Q: What surface does the binder cover on this target, an NlpC/P60 family protein from Microbacteriaceae?
Target: MALQLFSTDRPAARAAIVATALSYLGTPYVLGGASHSGIDCSGLTMVAYAAAGVSLAHYVPTQDAAGTPISAAAARPGDLVVFDDEDHVGIYMGNGQVLHAPTEGRDVELDSLSTWSGIAYHFTRLI
Starting binder: SLEDEAEAAVRERLSDLVGYELRITLTIVNLGNNRYYVIAEVLVIPESSDDPDDRQLQAYFYMDTDGVLTFLGEEKDDSAQQ

A model of the two together, with the target as the first chain:
């Protein structure tokens, strides 16, 4: 078992992103939303990253372009999961799980990437 | 308690860090249906007085309905790529 030690000159920004994103669990999907009264997929990533001082556009292609491609093996909680030609985005939570605002009529949920079989996705690291 | 179980699991996971004091702060998020997401912030302090520097790590866990913690990853320090 090995957990790597982190330098103190890099504060716990990733933990803040993950914890903030989780505070939106159960928030109803609202296109264009970015609040606890309603939120969309890129709104969730935007508000989560704001907790670490990272300002993201409310638009998936711009969020994806702002980061670095990361292999599935290197992905860590907090990285973006970008689906199907930048049509959708969520926050990777580790162990094949993604937190996302799925679509109208549903709420922010923790989902397994295995349920996305047949749908292309990739990981993008912003910090 | 859940907090005690989570702390014990973190300490077991980190049992290879011999010679260090671990100070653990937990954030536990209720996911419903007796499932939890656990974020552990661990301050790793050498027990030797010759090394006053503290180190931090962050570890992510998921606790399922059976109370089993699954390690999800640790945060890497991008500045440590130096």
């Amino acid at each position: 078992m090995a957990l790597q030690l982190f330098s103190t000159d890099r504060p716990a920004a990733r933990a803040a992103i993950v914890a903030t994103a989780l505070s939106y669990l159960g928030t109803p999907y609202v296109l264009g939303g970015a609040s606890h009264s309603g939120i969309d997929c890129s709104g969730l990533t935007m508000v989560a990253y704001a907790a670490a001082g990272v300002s993201l556009a409310h638009y998936v292609p711009t969020q994806d372009a702002a980061g670095t491609p990361i292999s599935a093996a290197a992905a860590r909680p907090g990285d973006l999961v970008v689906f199907d030609d930048e049509d959708h985005v969520g926050i990777y939570m580790g162990n094949g799980q993604v937190l996302h605002a799925p679509t109208e009529g549903r709420d922010v949920e923790l989902d397994s990437l295995s349920t996305w079989s047949g749908i292309a996705y990739h990981f993008t690291r912003l910090i | 308690s859940l907090e005690d179980e989570a702390e014990a699991a973190v300490r077991e996971r980190l049992s290879d860090l011999v010679g260090y004091e671990l100070r653990i702060t937990l954030t536990i998020v209720n996911l419903g249906n007796n499932r939890y997401y656990v974020i552990a912030e661990v301050l790793v302090i050498p027990e030797s007085s010759d090394d006053p520097d503290d180190r931090q790590l962050q570890a992510y866990f998921y606790m399922d309905t059976d109370g089993v913690l699954t390690f999800l990853g640790e945060e890497k320090d991008d500045s440590a790529q130096q």

A: The binder lays its sheet across a largely nonpolar patch, formed by the target's helix residues Ala15, Val18 and Leu22 and nearby Pro77 and Met93. It also meets the target's N-terminal stretch around Phe6. All structures and outcomes here are computed, with each effect judged from a model's assessment of the interface and nothing measured in a lab.

Q: What does the first candidate, R55Y in a binder loop, do?

A: It is predicted to improve binding and becomes the working design. Arg55 rests against the target's Leu5, whereas Tyr55 has no steady partner. The pose shifts, and the binder also gives up contacts with the target's Leu3, Phe6 and Ser7, so the contacts don't explain the gain.

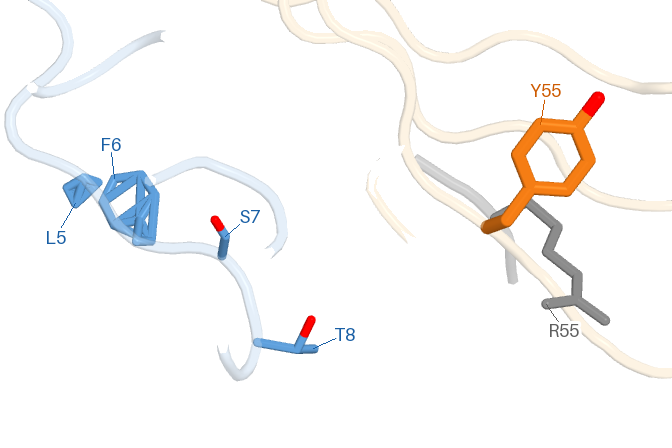
R55Y near the target's Leu5, Phe6 and Ser7, with the old side chain gray, the new one orange and target residues blue. Dashes in these pictures mark polar contacts in a single prediction; the text goes by what most predictions agree on, which may be fewer bonds.

Q: And E74Q, in the fourth strand?

A: Predicted affinity is about the same, so the working design stays. The pose moves, but glutamate and glutamine both just graze the target's Arg76. The negative charge seems dispensable here.

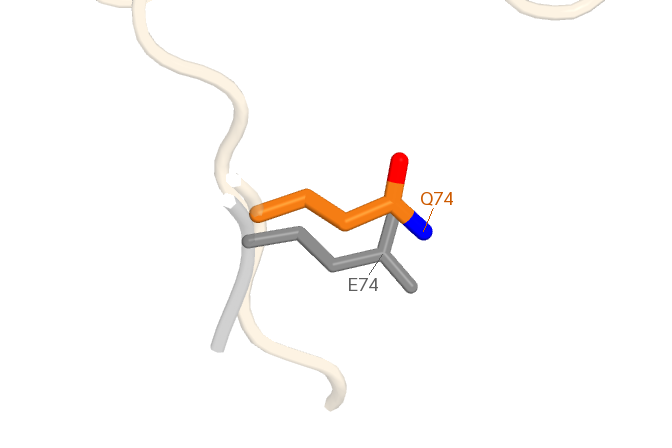
E74Q, with no target residue close enough to draw.

Q: What about L72I with E74Y?

A: The pair comes out far behind in the prediction. The binder's Leu72 lies against the target's Gly94 and Asn95, but after the edits the model cannot place the binder reliably. Either isoleucine's branching near the backbone or the bulky ring at 74 could be responsible.

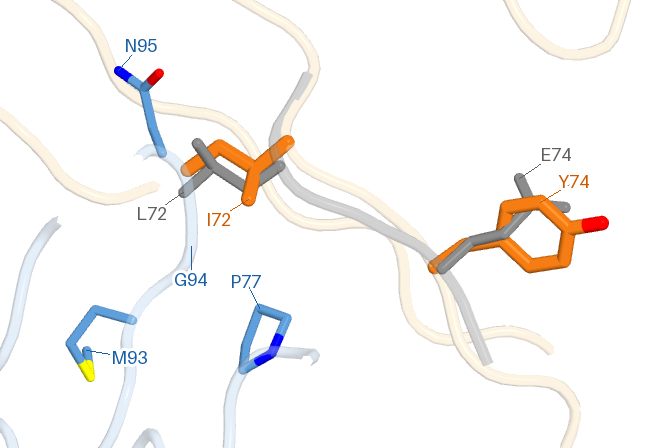
L72I and E74Y laid onto the earlier pose, near the target's Met93, Gly94 and Asn95.

Q: Suppose L72I comes with E75R instead?

A: Predicted binding is much weaker, with no dependable pose. The binder's Glu75 forms a salt bridge with the target's Arg14, so arginine would replace attraction with repulsion. That is a plausible cause, though L72I is common to this candidate and the previous one.

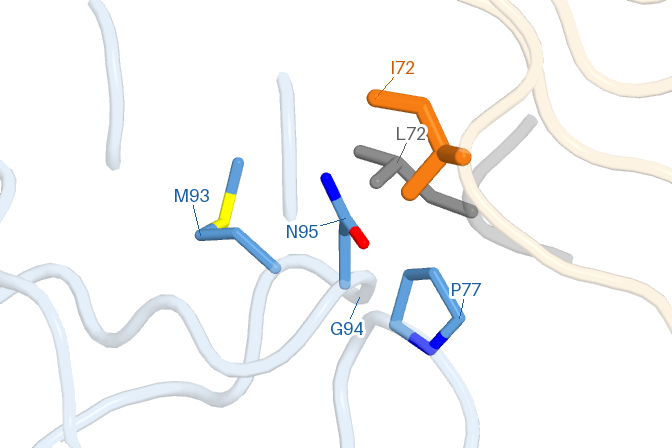
L72I beside the target's Pro77, Met93, Gly94 and Asn95.

Q: How do V29A and E41L, in the first and second strands, fare?

A: The modelled interaction gets stronger, and both edits join the working design. Alanine keeps valine's contact with the target's Leu22. Glu41 skims the target's Ala12 and Ala15, while Leu41 makes no lasting contact. Removing a charge beside nonpolar residues may help, but neither edit is tested alone.

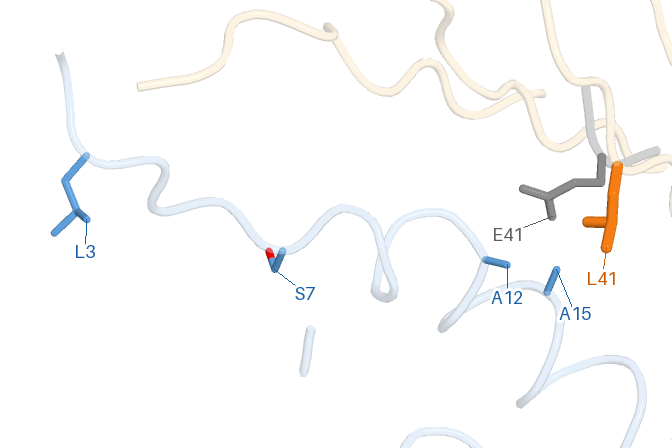
E41L near the target's Ala12 and Ala15.

Q: What happens with T27V and Y60M?

A: Predicted affinity is far lower. Val27 gains a faint touch on the target's Ala19, which threonine lacks. In a shifted pose, Met60 still reaches the target's Val18 and Pro77, but loses tyrosine's packing on Ala15 and its hydrogen bond to that residue's backbone. Those losses may matter most, although the edits aren't separated.

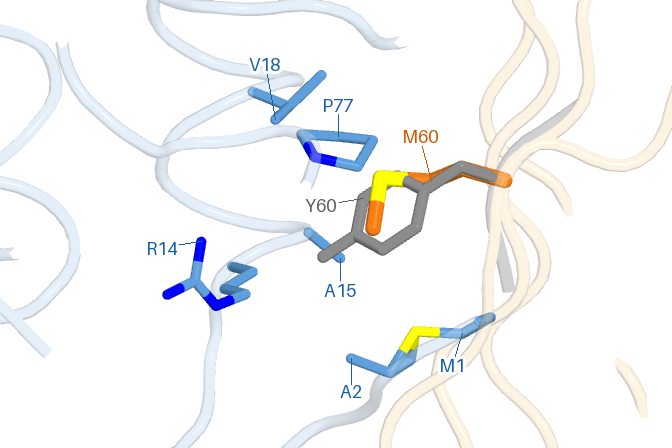
Y60M among the target's Ala15, Val18 and Pro77.

Q: And Q56E with Q58R, both in the third strand?

A: They are predicted to impair binding severely, and no trustworthy pose emerges. In the working design, Gln56 brushes the target's Ala12, and Gln58 sits against Ala12 and Ala15. These small nonpolar residues offer little to balance either new charge.

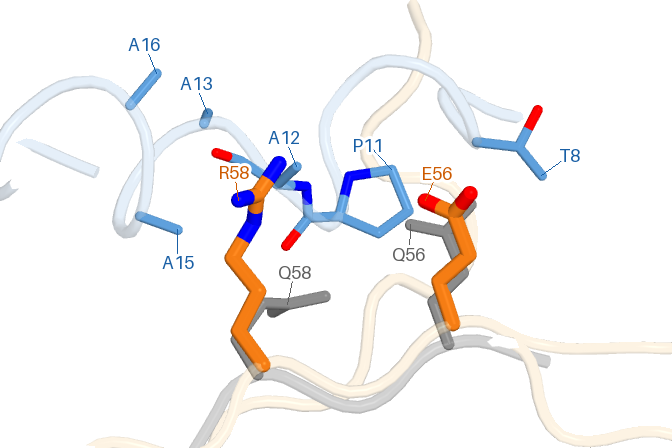
Q56E and Q58R laid onto the earlier pose, near the target's Pro11, Ala12 and Ala15.

Q: What do L31W and Y37R do?

A: The modelled interaction gets much weaker, leaving the binder's placement uncertain. Leu31 touches the target's Leu110, while Tyr37 covers Val18, Leu22 and Met93 and hydrogen-bonds to the Met93 backbone. Arginine would put a charge into that greasy patch, and tryptophan may crowd its edge.

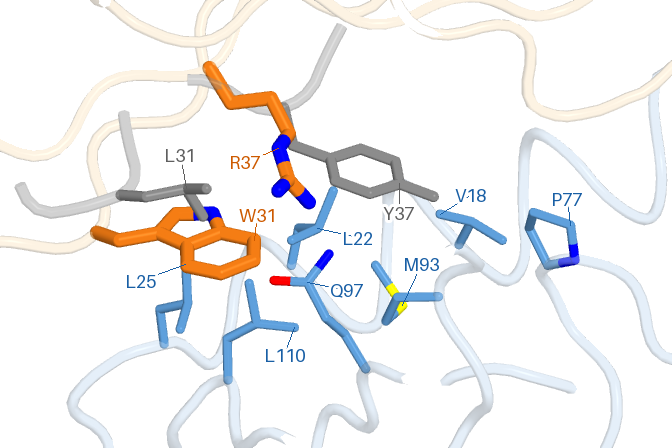
L31W and Y37R laid onto the earlier pose, near the target's Val18, Leu22, Met93 and Leu110.

Q: How about Q81F, near the binder's C-terminus?

A: It comes out behind in the prediction. Gln81 leans on the target's Phe6, but phenylalanine finds no stable contact. As the pose moves, the binder's Gln58 loses the target's Ala15 and Glu75 stops packing against Arg14, so the cost may arise away from the edit.

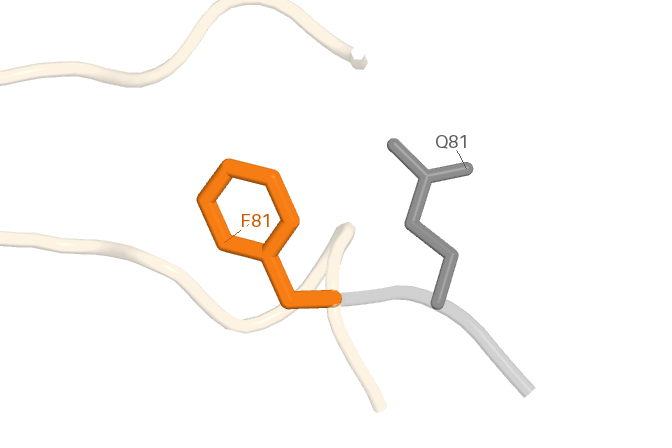
Q81F with the old binder laid onto the new pose and no target residue close enough to draw.

Q: What of Y37F together with Q56G?

A: Predicted binding is far weaker. Phe37 covers the same target residues as tyrosine but lacks the hydroxyl, and the hydrogen bond to Met93 disappears. Position 56 trades a light touch on the target's Ala12 for one on Phe6. The binder shifts, with Ile39 gaining the target's Ala15 and Gln58 leaving Ala12 and Ala15. The missing bond or a strand loosened by glycine could each account for the drop.

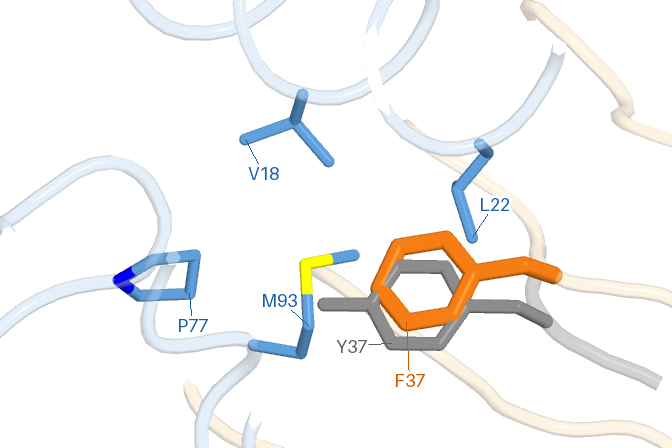
Y37F against the target's Val18, Leu22 and Met93.

Q: And Q81Y?

A: Predicted affinity is lower. The pose changes, and Tyr81 meets the target's Leu5 where glutamine meets Phe6. Both rings tried at this position lose ground, suggesting that aromatic bulk on the tail favors a poorer arrangement.

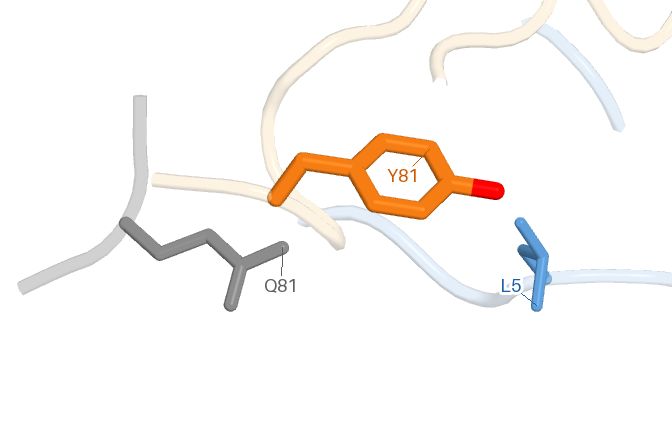
Q81Y near the target's Leu5, with the old binder laid onto the new pose.

Q: What follows from A29P and E75L?

A: This candidate falls far behind in the prediction and has no convincing pose. Ala29 touches the target's Leu22 from a strand, which proline is likely to distort. Leucine at 75 cannot make glutamate's salt bridges, now to the target's Arg14 and Arg76. Either change might be enough.

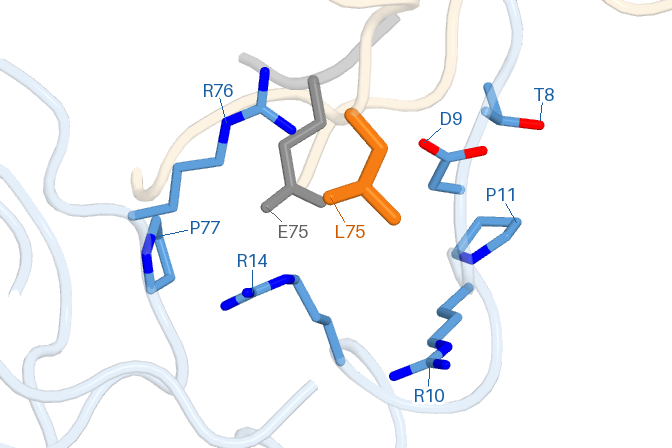
E75L near the target's Arg10, Arg14 and Arg76.

Q: What does Q58R do by itself?

A: It is predicted to impair binding greatly. Glutamine's contacts with the target's Ala12 and Ala15 give way to one with Pro11, and the displaced binder no longer packs Glu75 against the target's Arg14. A long, positive side chain probably fits poorly beside this arginine-bearing helix, which could also explain the result with Q56E.

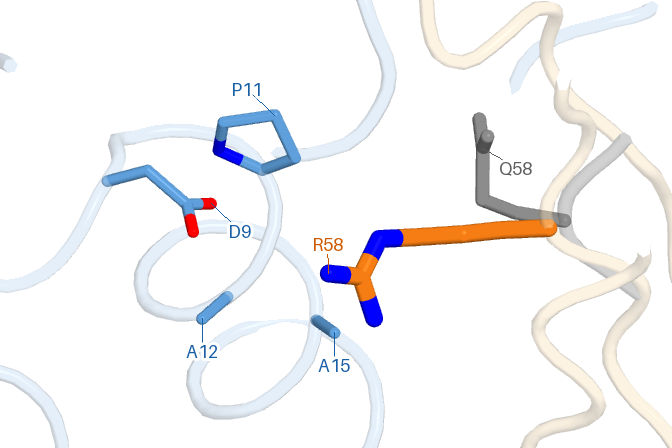
Q58R near the target's Pro11, Ala12 and Ala15, with the old binder laid onto the new pose.

Q: How about L72Y with K76E, both in the fourth strand?

A: The modelled interaction gets much stronger, and both edits enter the working design. Tyr72 keeps leucine's contacts with the target's Gly94 and Asn95 and extends to Met93 and Gln97. Lys76 has no steady partner, whereas Glu76 lightly touches the target's Arg10 and Pro11.

The binder also resettles. Its Ile39 gains the target's Ala15, and its Leu57 and Ala59 meet Pro11, while Gln58 leaves Ala12 and Ala15 and Tyr60 loses its hydrogen bond. Broader ring packing and a better charge match may both contribute, but their shares are unknown.

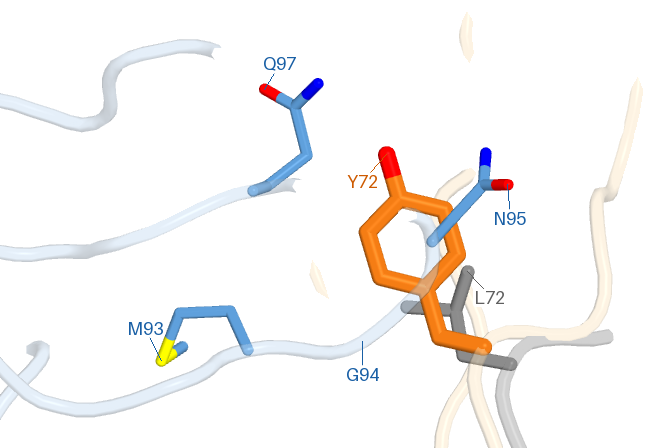
L72Y against the target's Met93, Gly94, Asn95 and Gln97.

Q: What happens with T25K and E74V?

A: Predicted binding is much weaker. Neither threonine nor lysine at 25 holds a target contact, and Val74 loses glutamate's slight touch on the target's Arg76. The binder moves, bringing its Leu43 onto the target's Phe6, but Leu57 leaves Pro11 and Glu75 loses its salt bridge to Arg10 and its packing on Arg14. The effect looks indirect and can't be assigned to either edit.

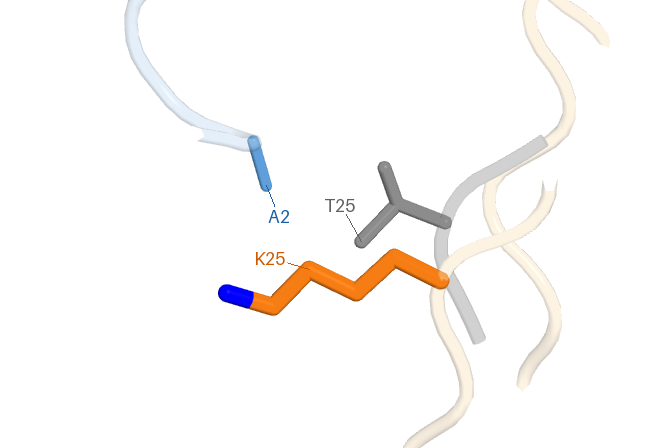
T25K near the target's Ala2.

Q: And E74L?

A: Predicted affinity is far lower. Leucine also loses the touch on the target's Arg76. In the altered pose, the binder's Tyr60 picks up the target's Val18 and Pro77, but Leu57 and Ala59 leave Pro11 and Phe61 leaves Arg14. Since glutamine is tolerated earlier, polarity at 74 may help maintain the pose, though so faint a contact doesn't show how.

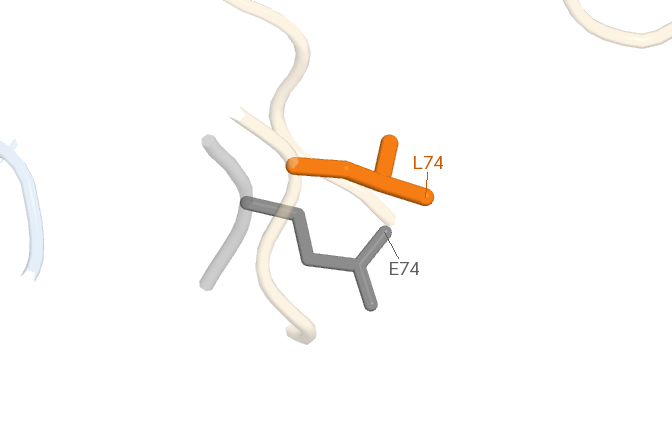
E74L, with no target residue close enough to draw.

Q: Which design is best overall?

A: The one carrying R55Y, V29A, E41L, L72Y and K76E. It comes out far ahead of the start in the prediction, with a confidently modelled interface.
Final binder: SLEDEAEAAVRERLSDLVGYELRITLTIANLGNNRYYVIALVLVIPESSDDPDDYQLQAYFYMDTDGVLTFYGEEEDDSAQQ

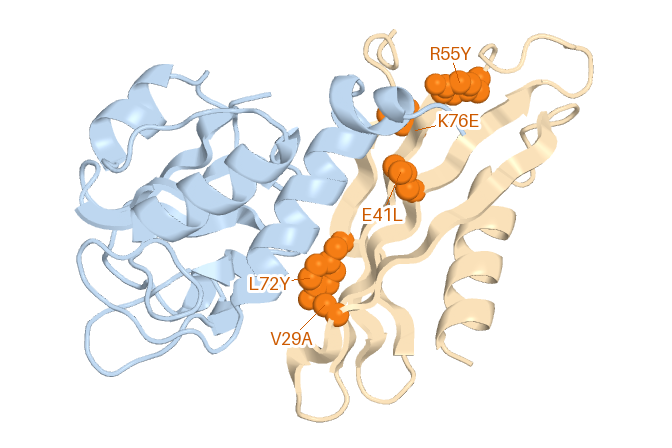
The final complex, with the target pale blue, the binder pale orange and side chains that differ from the start as orange spheres.

Q: What does this target want from a binder?

A: The predictions favor nonpolar cover for the helix, with acidic residues alongside. The binder's Tyr37 spans the target's Val18, Leu22 and Met93 and supplies a hydrogen bond. Small Ala29 suffices against Leu22, Ile39 and Phe61 cover Ala15 and Val18, and Leu57 and Ala59 meet Pro11. A broad ring at 72 suits the stretch from Met93 to Gln97. The binder's Glu75 pairs with the target's Arg10, Arg14 and Arg76, and its Asp78 also pairs with Arg10.

The clearest things to avoid are arginine at 58, leucine in place of a polar residue at 74, and aromatic rings at 81. Replacing Tyr37, Tyr60 or Glu75, or introducing Ile72 or Pro29, also looks unfavorable, though that evidence comes only from paired edits.